# Substitutions in a nanobody against a protein tyrosine phosphatase family protein

The target was a protein tyrosine phosphatase family protein from Burkholderiales.

Target sequence: MALLLLATAPRAQGIDAPNVVPVTELLVTSGQPTADALSRLGAAGFQAVIYLAPSTVHSAVQEEPALLAKQGIEFVQIPIPFATPSAGHFRTVTAALQRLKDKKVLVHCEVNMRASSMVFLHRVVTLKDEPASAFAFVTRVWSPRGPWRTLIEEQLRESGIRFELL

Starting nanobody, numbered sequentially along the chain: EVQLQESGGGLVQAGGSLRLSCAASGSSIDGLSMGWYRQAPGKQREVVAVITDDGNTHYVDSVKGRFTISRDNAKNTVYLQMNSLKPEDTAVYYCNVLDVDSGSDSEWGKGTLVTVSS

Here is the predicted structure of the unmutated complex.
Amino acid sequence: MALLLLATAPRAQGIDAPNVVPVTELLVTSGQPTADALSRLGAAGFQAVIYLAPSTVHSAVQEEPALLAKQGIEFVQIPIPFATPSAGHFRTVTAALQRLKDKKVLVHCEVNMRASSMVFLHRVVTLKDEPASAFAFVTRVWSPRGPWRTLIEEQLRESGIRFELL
Amino acid sequence: EVQLQESGGGLVQAGGSLRLSCAASGSSIDGLSMGWYRQAPGKQREVVAVITDDGNTHYVDSVKGRFTISRDNAKNTVYLQMNSLKPEDTAVYYCNVLDVDSGSDSEWGKGTLVTVSS
């Protein structure tokens, strides 16, 4: 019996999606995976997907819920219009991530701007991770601006966390 | 609102090249992330290449190494250079915005048909 050990290798780098960022062994952020990539998430060990874009965005894969259900992967959609992110959206995202803390989760949107920003807030505000270290996983994707920068600054301030997004 | 017009498609033999253009009007693409999408017959429209507002690019695996997305903000235009074309690349190609009011900022153009014969 050869080598069950090689089946434990992380497959996160194999996701065909924009801006894939492995945050931890159990948490990956990305843009929209292709339909084929979604079909392979179970083989890569993913147990849940949190989708942060409205179903009306240009990149949406209509079959995504069905493709995930066939693999026994939990699908959680928390649609966030890009122009109007809110504290309520953050509360919903962080609650879902807390519930799923022991599962391998993909959090994604179109190009990872929503996902990277919400996961940053989860790590810093909810998990109390060090902000500069956590923010490095955002800056690989983008420099938050407009209402996303405002939301991040507000949530950090309300939580007593001093960190400048520069 | 941004209005988009794709061009440059056509019939080409496998192994050939095409350059697609996406002319934007109505407002500037400067500051927007842009993408090329394609829709093959009977399939859903899917992203194939992305260029962010700061110039970073991403390609789906099926086109990586063969396609190059670029932008010329002064001409308000996005390009897709397609080399080493395969019959599987046959689709209508579209451009549009991503992750910046994408559902509300623009409608799809007519697209440009690329047919790759074997």

All structures and binding outcomes described here were computed, and none came from experiment.

1. The first design carried S106P in the nanobody's CDR3, and it came out behind in the prediction. Serine and proline alike only grazed target H58, although the neighboring binder residue D105 gained contact with that histidine. Proline restricts the backbone and removes its amide hydrogen, which may have suited the loop poorly, but the contacts did not explain the decline. The starting sequence remained the working design.

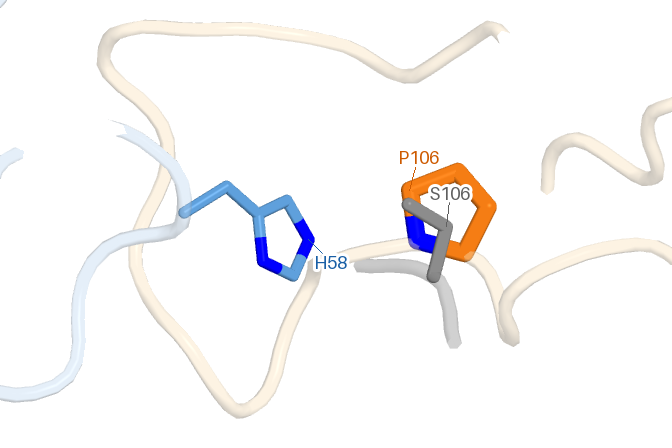
S106P beside target H58, with the old side chain in gray, the new one in orange and target residues in blue. These views use one predicted model apiece and draw its polar contacts as dashes; the description keeps to bonds found in a majority of the models.

2. Two CDR3 substitutions, V97R and S102F, were together computed to be strongly unfavorable. Both original residues had hydrogen-bonded to target H58 through their backbones, and the variant could not be placed reliably on the target. The larger side chains may have disturbed the loop around that histidine, though neither could be blamed individually. Both were discarded.

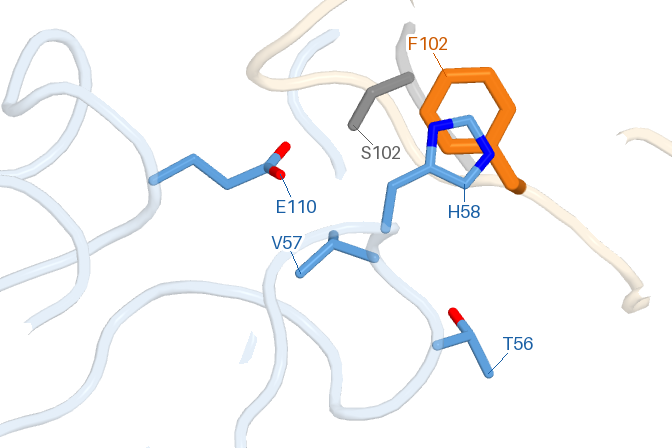
S102F laid onto the earlier design's pose, with target T56, V57, H58 and E110.

3. L98R, also in CDR3, was predicted to diminish binding sharply. The leucine had rested against target V111, whereas the arginine variant had no dependable binding pose. A long, charged side chain was probably a poor replacement in this nonpolar contact, and leucine was retained.

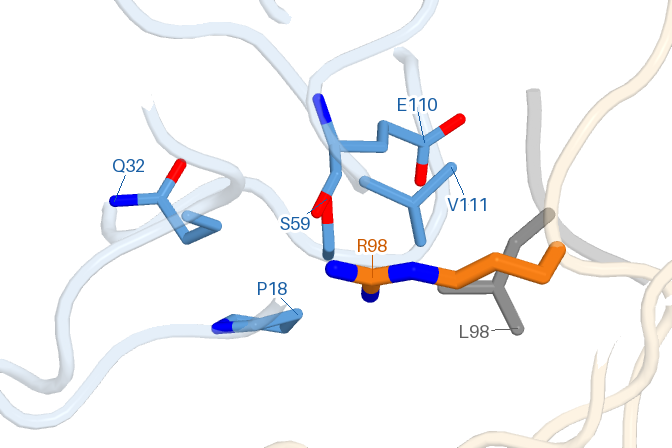
L98R laid onto the earlier design's pose, among target P18, Q32, S59, E110 and V111.

4. With H58F in the nanobody's CDR2, the modelled interface improved. The histidine had lain against target A17 and P18 and hydrogen-bonded to the A17 backbone. Phenylalanine gave up that bond but kept both contacts and extended them to target D16. This suggested that covering the alanine and proline with a nonpolar ring was worth more than the hydrogen bond. H58F entered the working design.

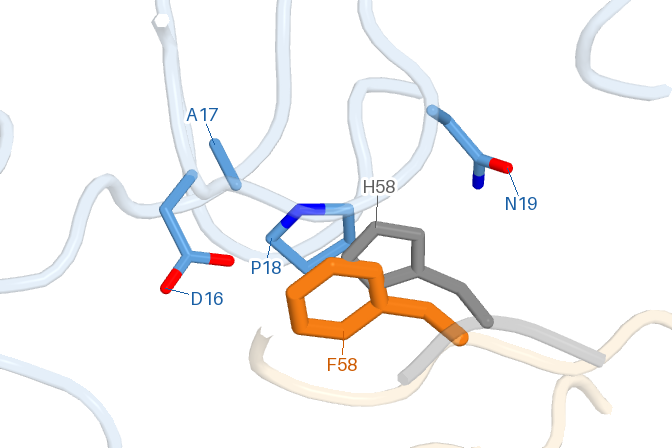
Binder substitution H58F beside target D16, A17, P18 and N19.

5. Pairing L98I with D101S in CDR3 put the next design far behind in the prediction. In the working design, L98 touched target E110, and D101 lay against target P81 and F82. No credible pose emerged for the variant. Isoleucine branches closer to the backbone than leucine, while serine is shorter than aspartate and uncharged, so either could have been responsible. Neither was carried forward.

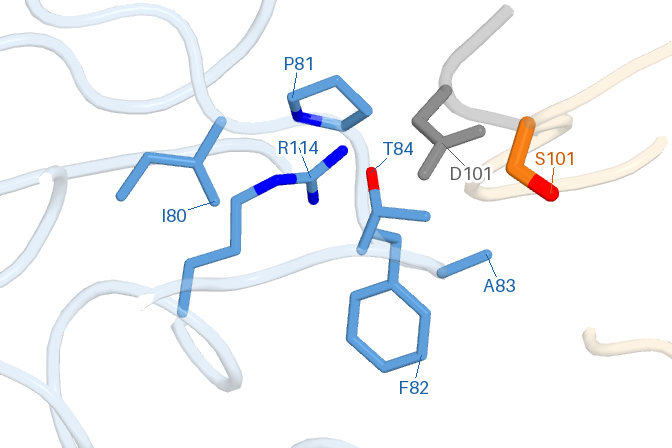
D101S with target I80, P81, F82, A83, T84 and R114.

6. L98W alone was computed to be highly unfavorable. The leucine had been in contact with target E110, but with tryptophan the placement of the nanobody became uncertain. Hydrophobic character was apparently insufficient at this position, where a broad, rigid indole may not have fitted. The working design was unchanged.

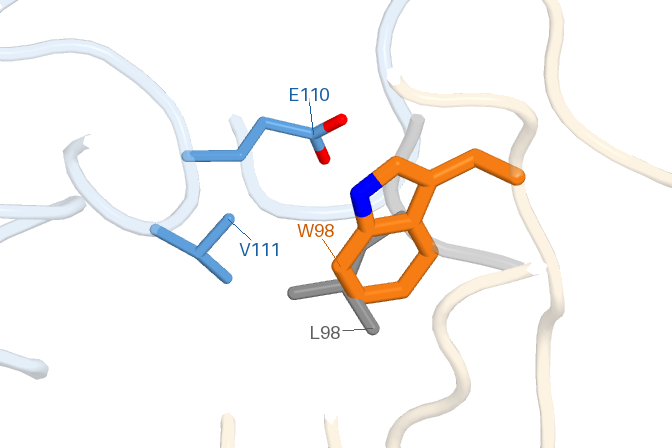
L98W laid onto the earlier design's pose, next to target E110 and V111.

7. The CDR2 substitution D54I was predicted to boost binding. Aspartate had made no consistent contact, whereas isoleucine settled against target V141 and W142, at the end of a helix. Placing a nonpolar side chain on this hydrophobic patch plausibly accounted for the gain. Elsewhere, binder S33 reached target V111, binder D53 reached target M113, and binder N56 hydrogen-bonded to target N19. The framework lost the contacts of Y37 with target H58 and V60 with target T34, as well as the backbone hydrogen bond from D61 to target D16. D54I was kept alongside H58F.

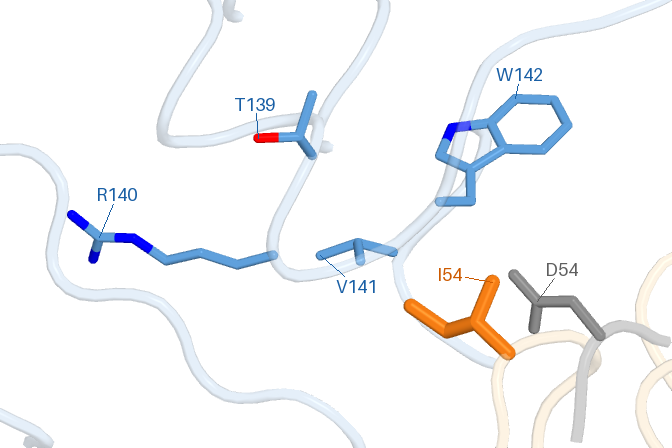
D54I with target T139, R140, V141 and W142.

8. The modelled interface deteriorated markedly with L98Q. Leucine had touched both E110 and V111 of the target, while glutamine kept only V111, and binder N96 lost its hydrogen bond to target H58. Because glutamine is close to leucine in size, the result suggested that nonpolar character mattered here as well as fit. The substitution was dropped.

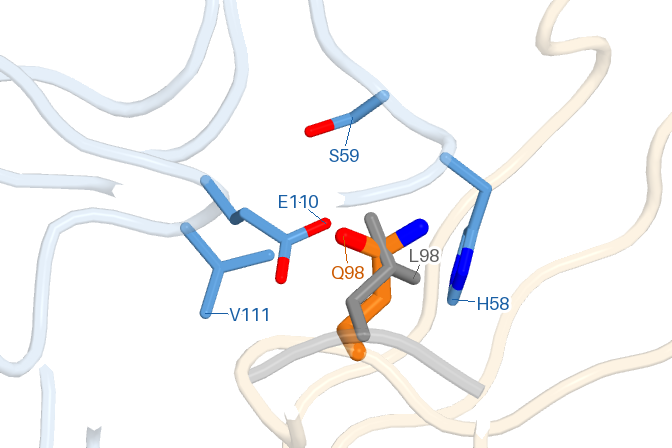
L98Q among target H58, S59, E110 and V111.

9. D53W, in CDR2, was predicted to diminish binding greatly. The aspartate had touched target M113 and formed a salt bridge with target R145. Tryptophan contacted M113, W142 and R145 but could not preserve the charge pairing, and binder N56 lost its hydrogen bond to target N19. The wider contact apparently did not compensate for these losses, and D53 stayed.

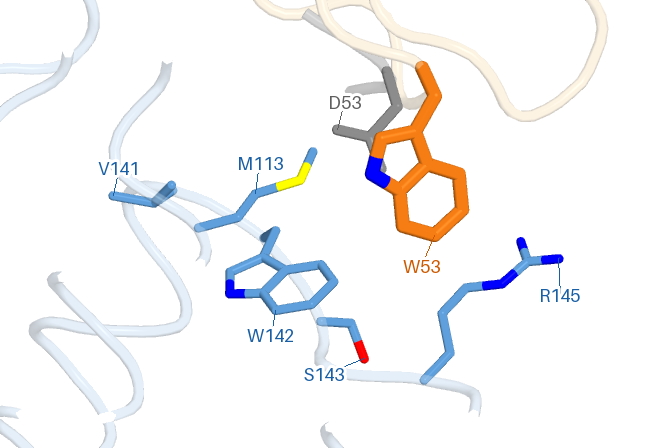
D53W with target M113, V141, W142, S143 and R145.

10. A design combining D99G and V100T in CDR3 came out ahead in the prediction. D99 had touched target F82 and M113, formed a salt bridge with target R114 and hydrogen-bonded through its backbone to target E110, but it also held a negative charge near that glutamate. Glycine shed the side-chain contacts and made backbone hydrogen bonds to both E110 and R114. V100 had only brushed target V57, F82, E110 and R114, whereas threonine lay against F82 and added a backbone hydrogen bond to R114. Binder D53 lost contact with target M113. Relief of charge repulsion and a better seated backbone were plausible explanations, although the two contributions could not be separated. Both substitutions joined the working design.

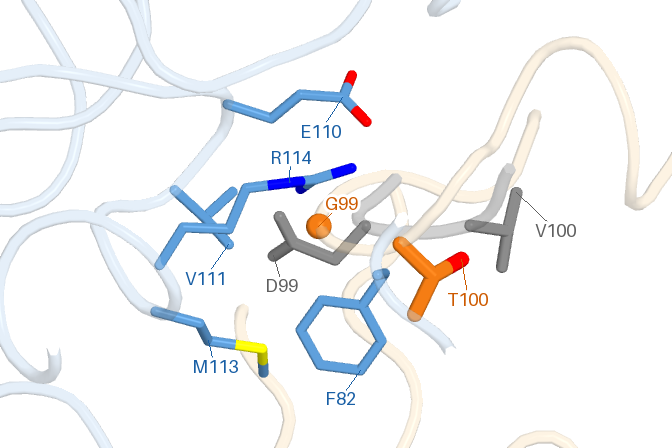
D99G and V100T with target F82, E110, V111, M113 and R114.

11. L98E together with G99M was computed to be very unfavorable. L98 had met target V111, and the G99 backbone had bonded to target E110 and R114, but the variant lacked a trustworthy pose. Glutamate could have been repelled by E110, and methionine could have crowded the close approach of the backbone. With the cause unresolved, both were set aside.

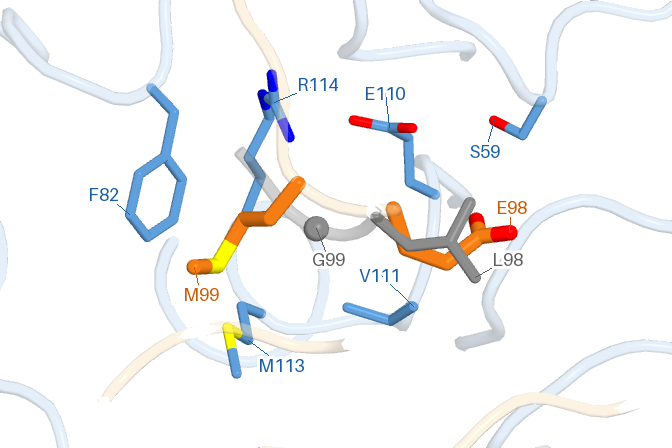
L98E and G99M with target S59, F82, E110, V111, M113 and R114.

12. S33T, in CDR1, left the design well behind in the prediction. Serine had sat against target V111, while threonine only skimmed V111 and M113, and binder I54 lost contact with target W142. New contacts did not compensate: binder Y37 met target H58, and the backbones of binder D61 and G103 hydrogen-bonded to target D16 and H58, respectively. Even an added methyl group may have been too much for this space, so serine was retained.

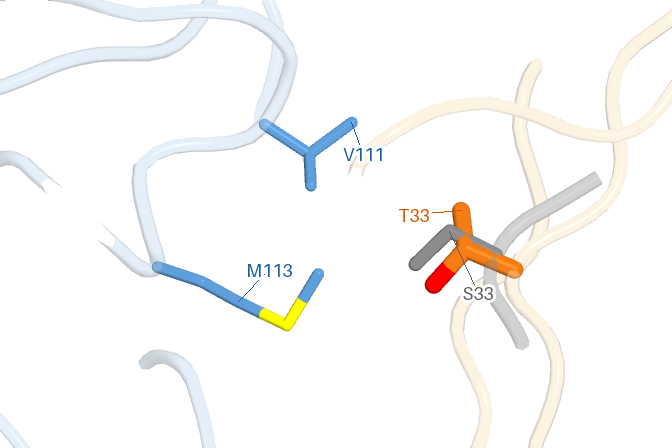
S33T beside target V111 and M113.

13. L98R was tried again, now in the current working design, and the modelled interface deteriorated severely. Arginine kept leucine's contact with target V111 and added a salt bridge to target E110, but the nanobody shifted. Framework Q44 touched target Q62 and hydrogen-bonded to its backbone, and framework R45 met target H58. Meanwhile, binder S33 left target V111, and binder I54 left target V141 and W142. The salt bridge seemed to come at the cost of the hydrophobic contacts, and it was not adopted.

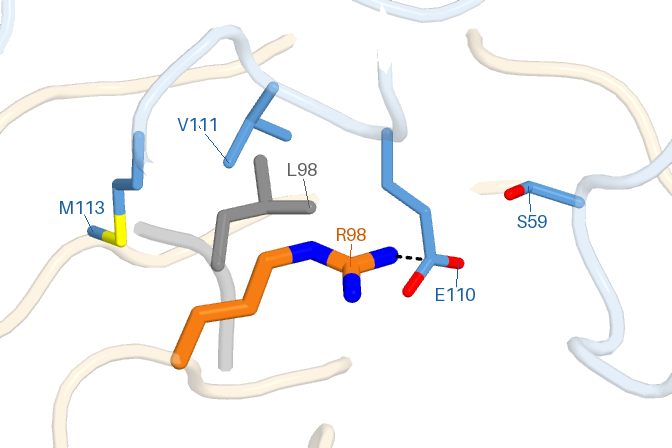
L98R with the old binder laid onto the new pose, near target S59, E110, V111 and M113.

14. D53E left predicted binding essentially unchanged. Glutamate preserved the salt bridge to target R145, suggesting that charge mattered more than exact length at this position. Binder D101 gained a hydrogen bond to the backbone of target A83, and the backbones of binder D61 and G103 bonded to target D16 and H58, respectively, without a net benefit. The working design kept aspartate.

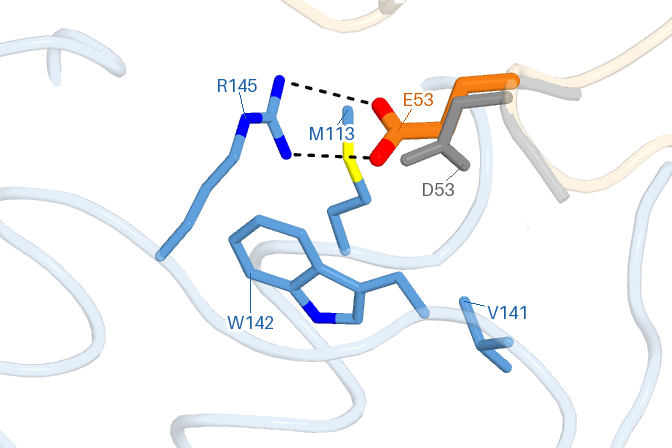
D53E with target M113, V141, W142 and R145.

15. Combining S33I with L98Y was predicted to diminish binding substantially. Binder residue 33 exchanged target V111 for M113, and tyrosine spread beyond leucine's contact with V111 to target E110 and M113. The pose moved, breaking the salt bridge between binder D53 and target R145 and separating binder I54 from target V141 and W142. Added bulk near V111 probably displaced CDR2, though the share of each substitution was unknown. Neither was kept.

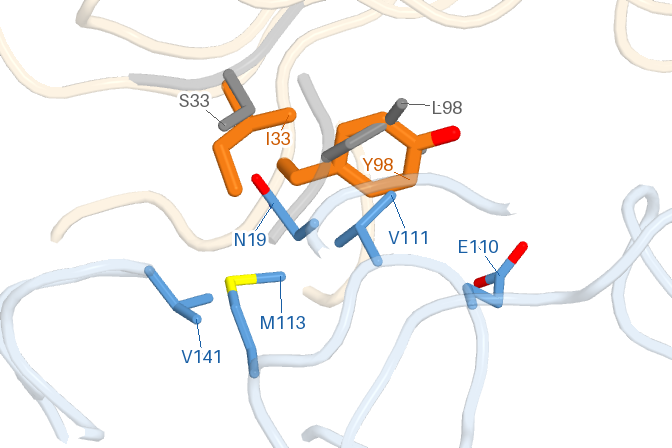
S33I and L98Y with the old binder laid onto the new pose, near target N19, E110, V111, M113 and V141.

16. The design with N56K in CDR2 and L98G in CDR3 fell far behind in the prediction, and its pose could not be established. N56 had hydrogen-bonded to target N19 and the backbone of target R140, and L98 had covered target V111. Lysine cannot reproduce an amide's donor and acceptor pattern, and glycine offers no side chain for packing, so either loss could have mattered. Both were rejected.

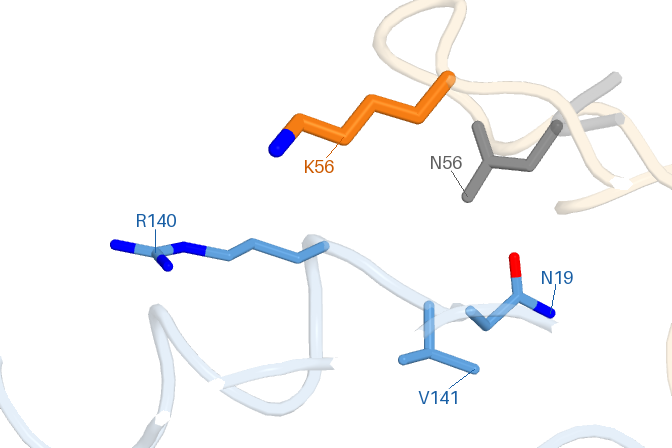
N56K beside target N19, R140 and V141.

The best design overall carried H58F, D54I, D99G and V100T. It came out far ahead of the starting nanobody in the prediction, and its interface was modelled with confidence.

Final sequence: EVQLQESGGGLVQAGGSLRLSCAASGSSIDGLSMGWYRQAPGKQREVVAVITDIGNTFYVDSVKGRFTISRDNAKNTVYLQMNSLKPEDTAVYYCNVLGTDSGSDSEWGKGTLVTVSS

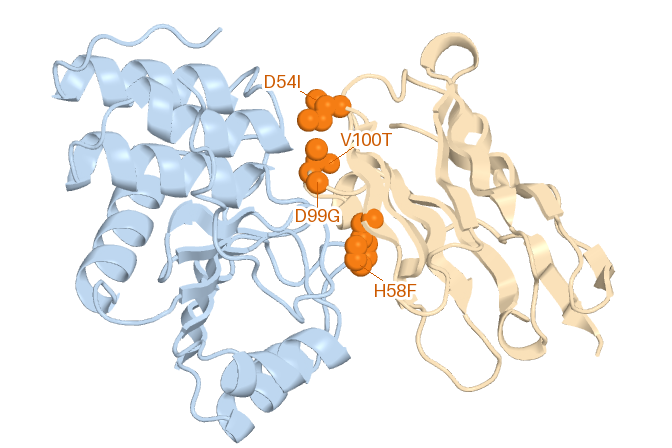
The final complex, with the target in pale blue, the binder in pale orange and the side chains that differ from the start as orange spheres.

Against this target, the predictions favored a CDR2 with phenylalanine at 58 over target A17 and P18, isoleucine at 54 against target V141 and W142, and either acidic residue at 53 to pair with target R145. Binder N56 supplied hydrogen bonds to target N19 and R140, although it was never varied alone.

In CDR3, the predictions favored G99 with T100, whose backbones engaged target R114 and, for G99, target E110. Binder D101 lay against target P81 and F82 and paired with R114, while binder N96, S102, S106 and framework W108 surrounded target H58.

Around target V111, the predictions favored a small serine at binder position 33 and leucine at 98. Every design that altered either fared much worse, including the single substitutions S33T, L98R, L98W and L98Q. The changes to avoid, by these predictions, were extra bulk beside V111, a polar or charged residue at 98, a bulky neutral residue at 53 and proline at 106. New contacts brought no predicted benefit when they came with the loss of CDR2's hold on target V141 and W142.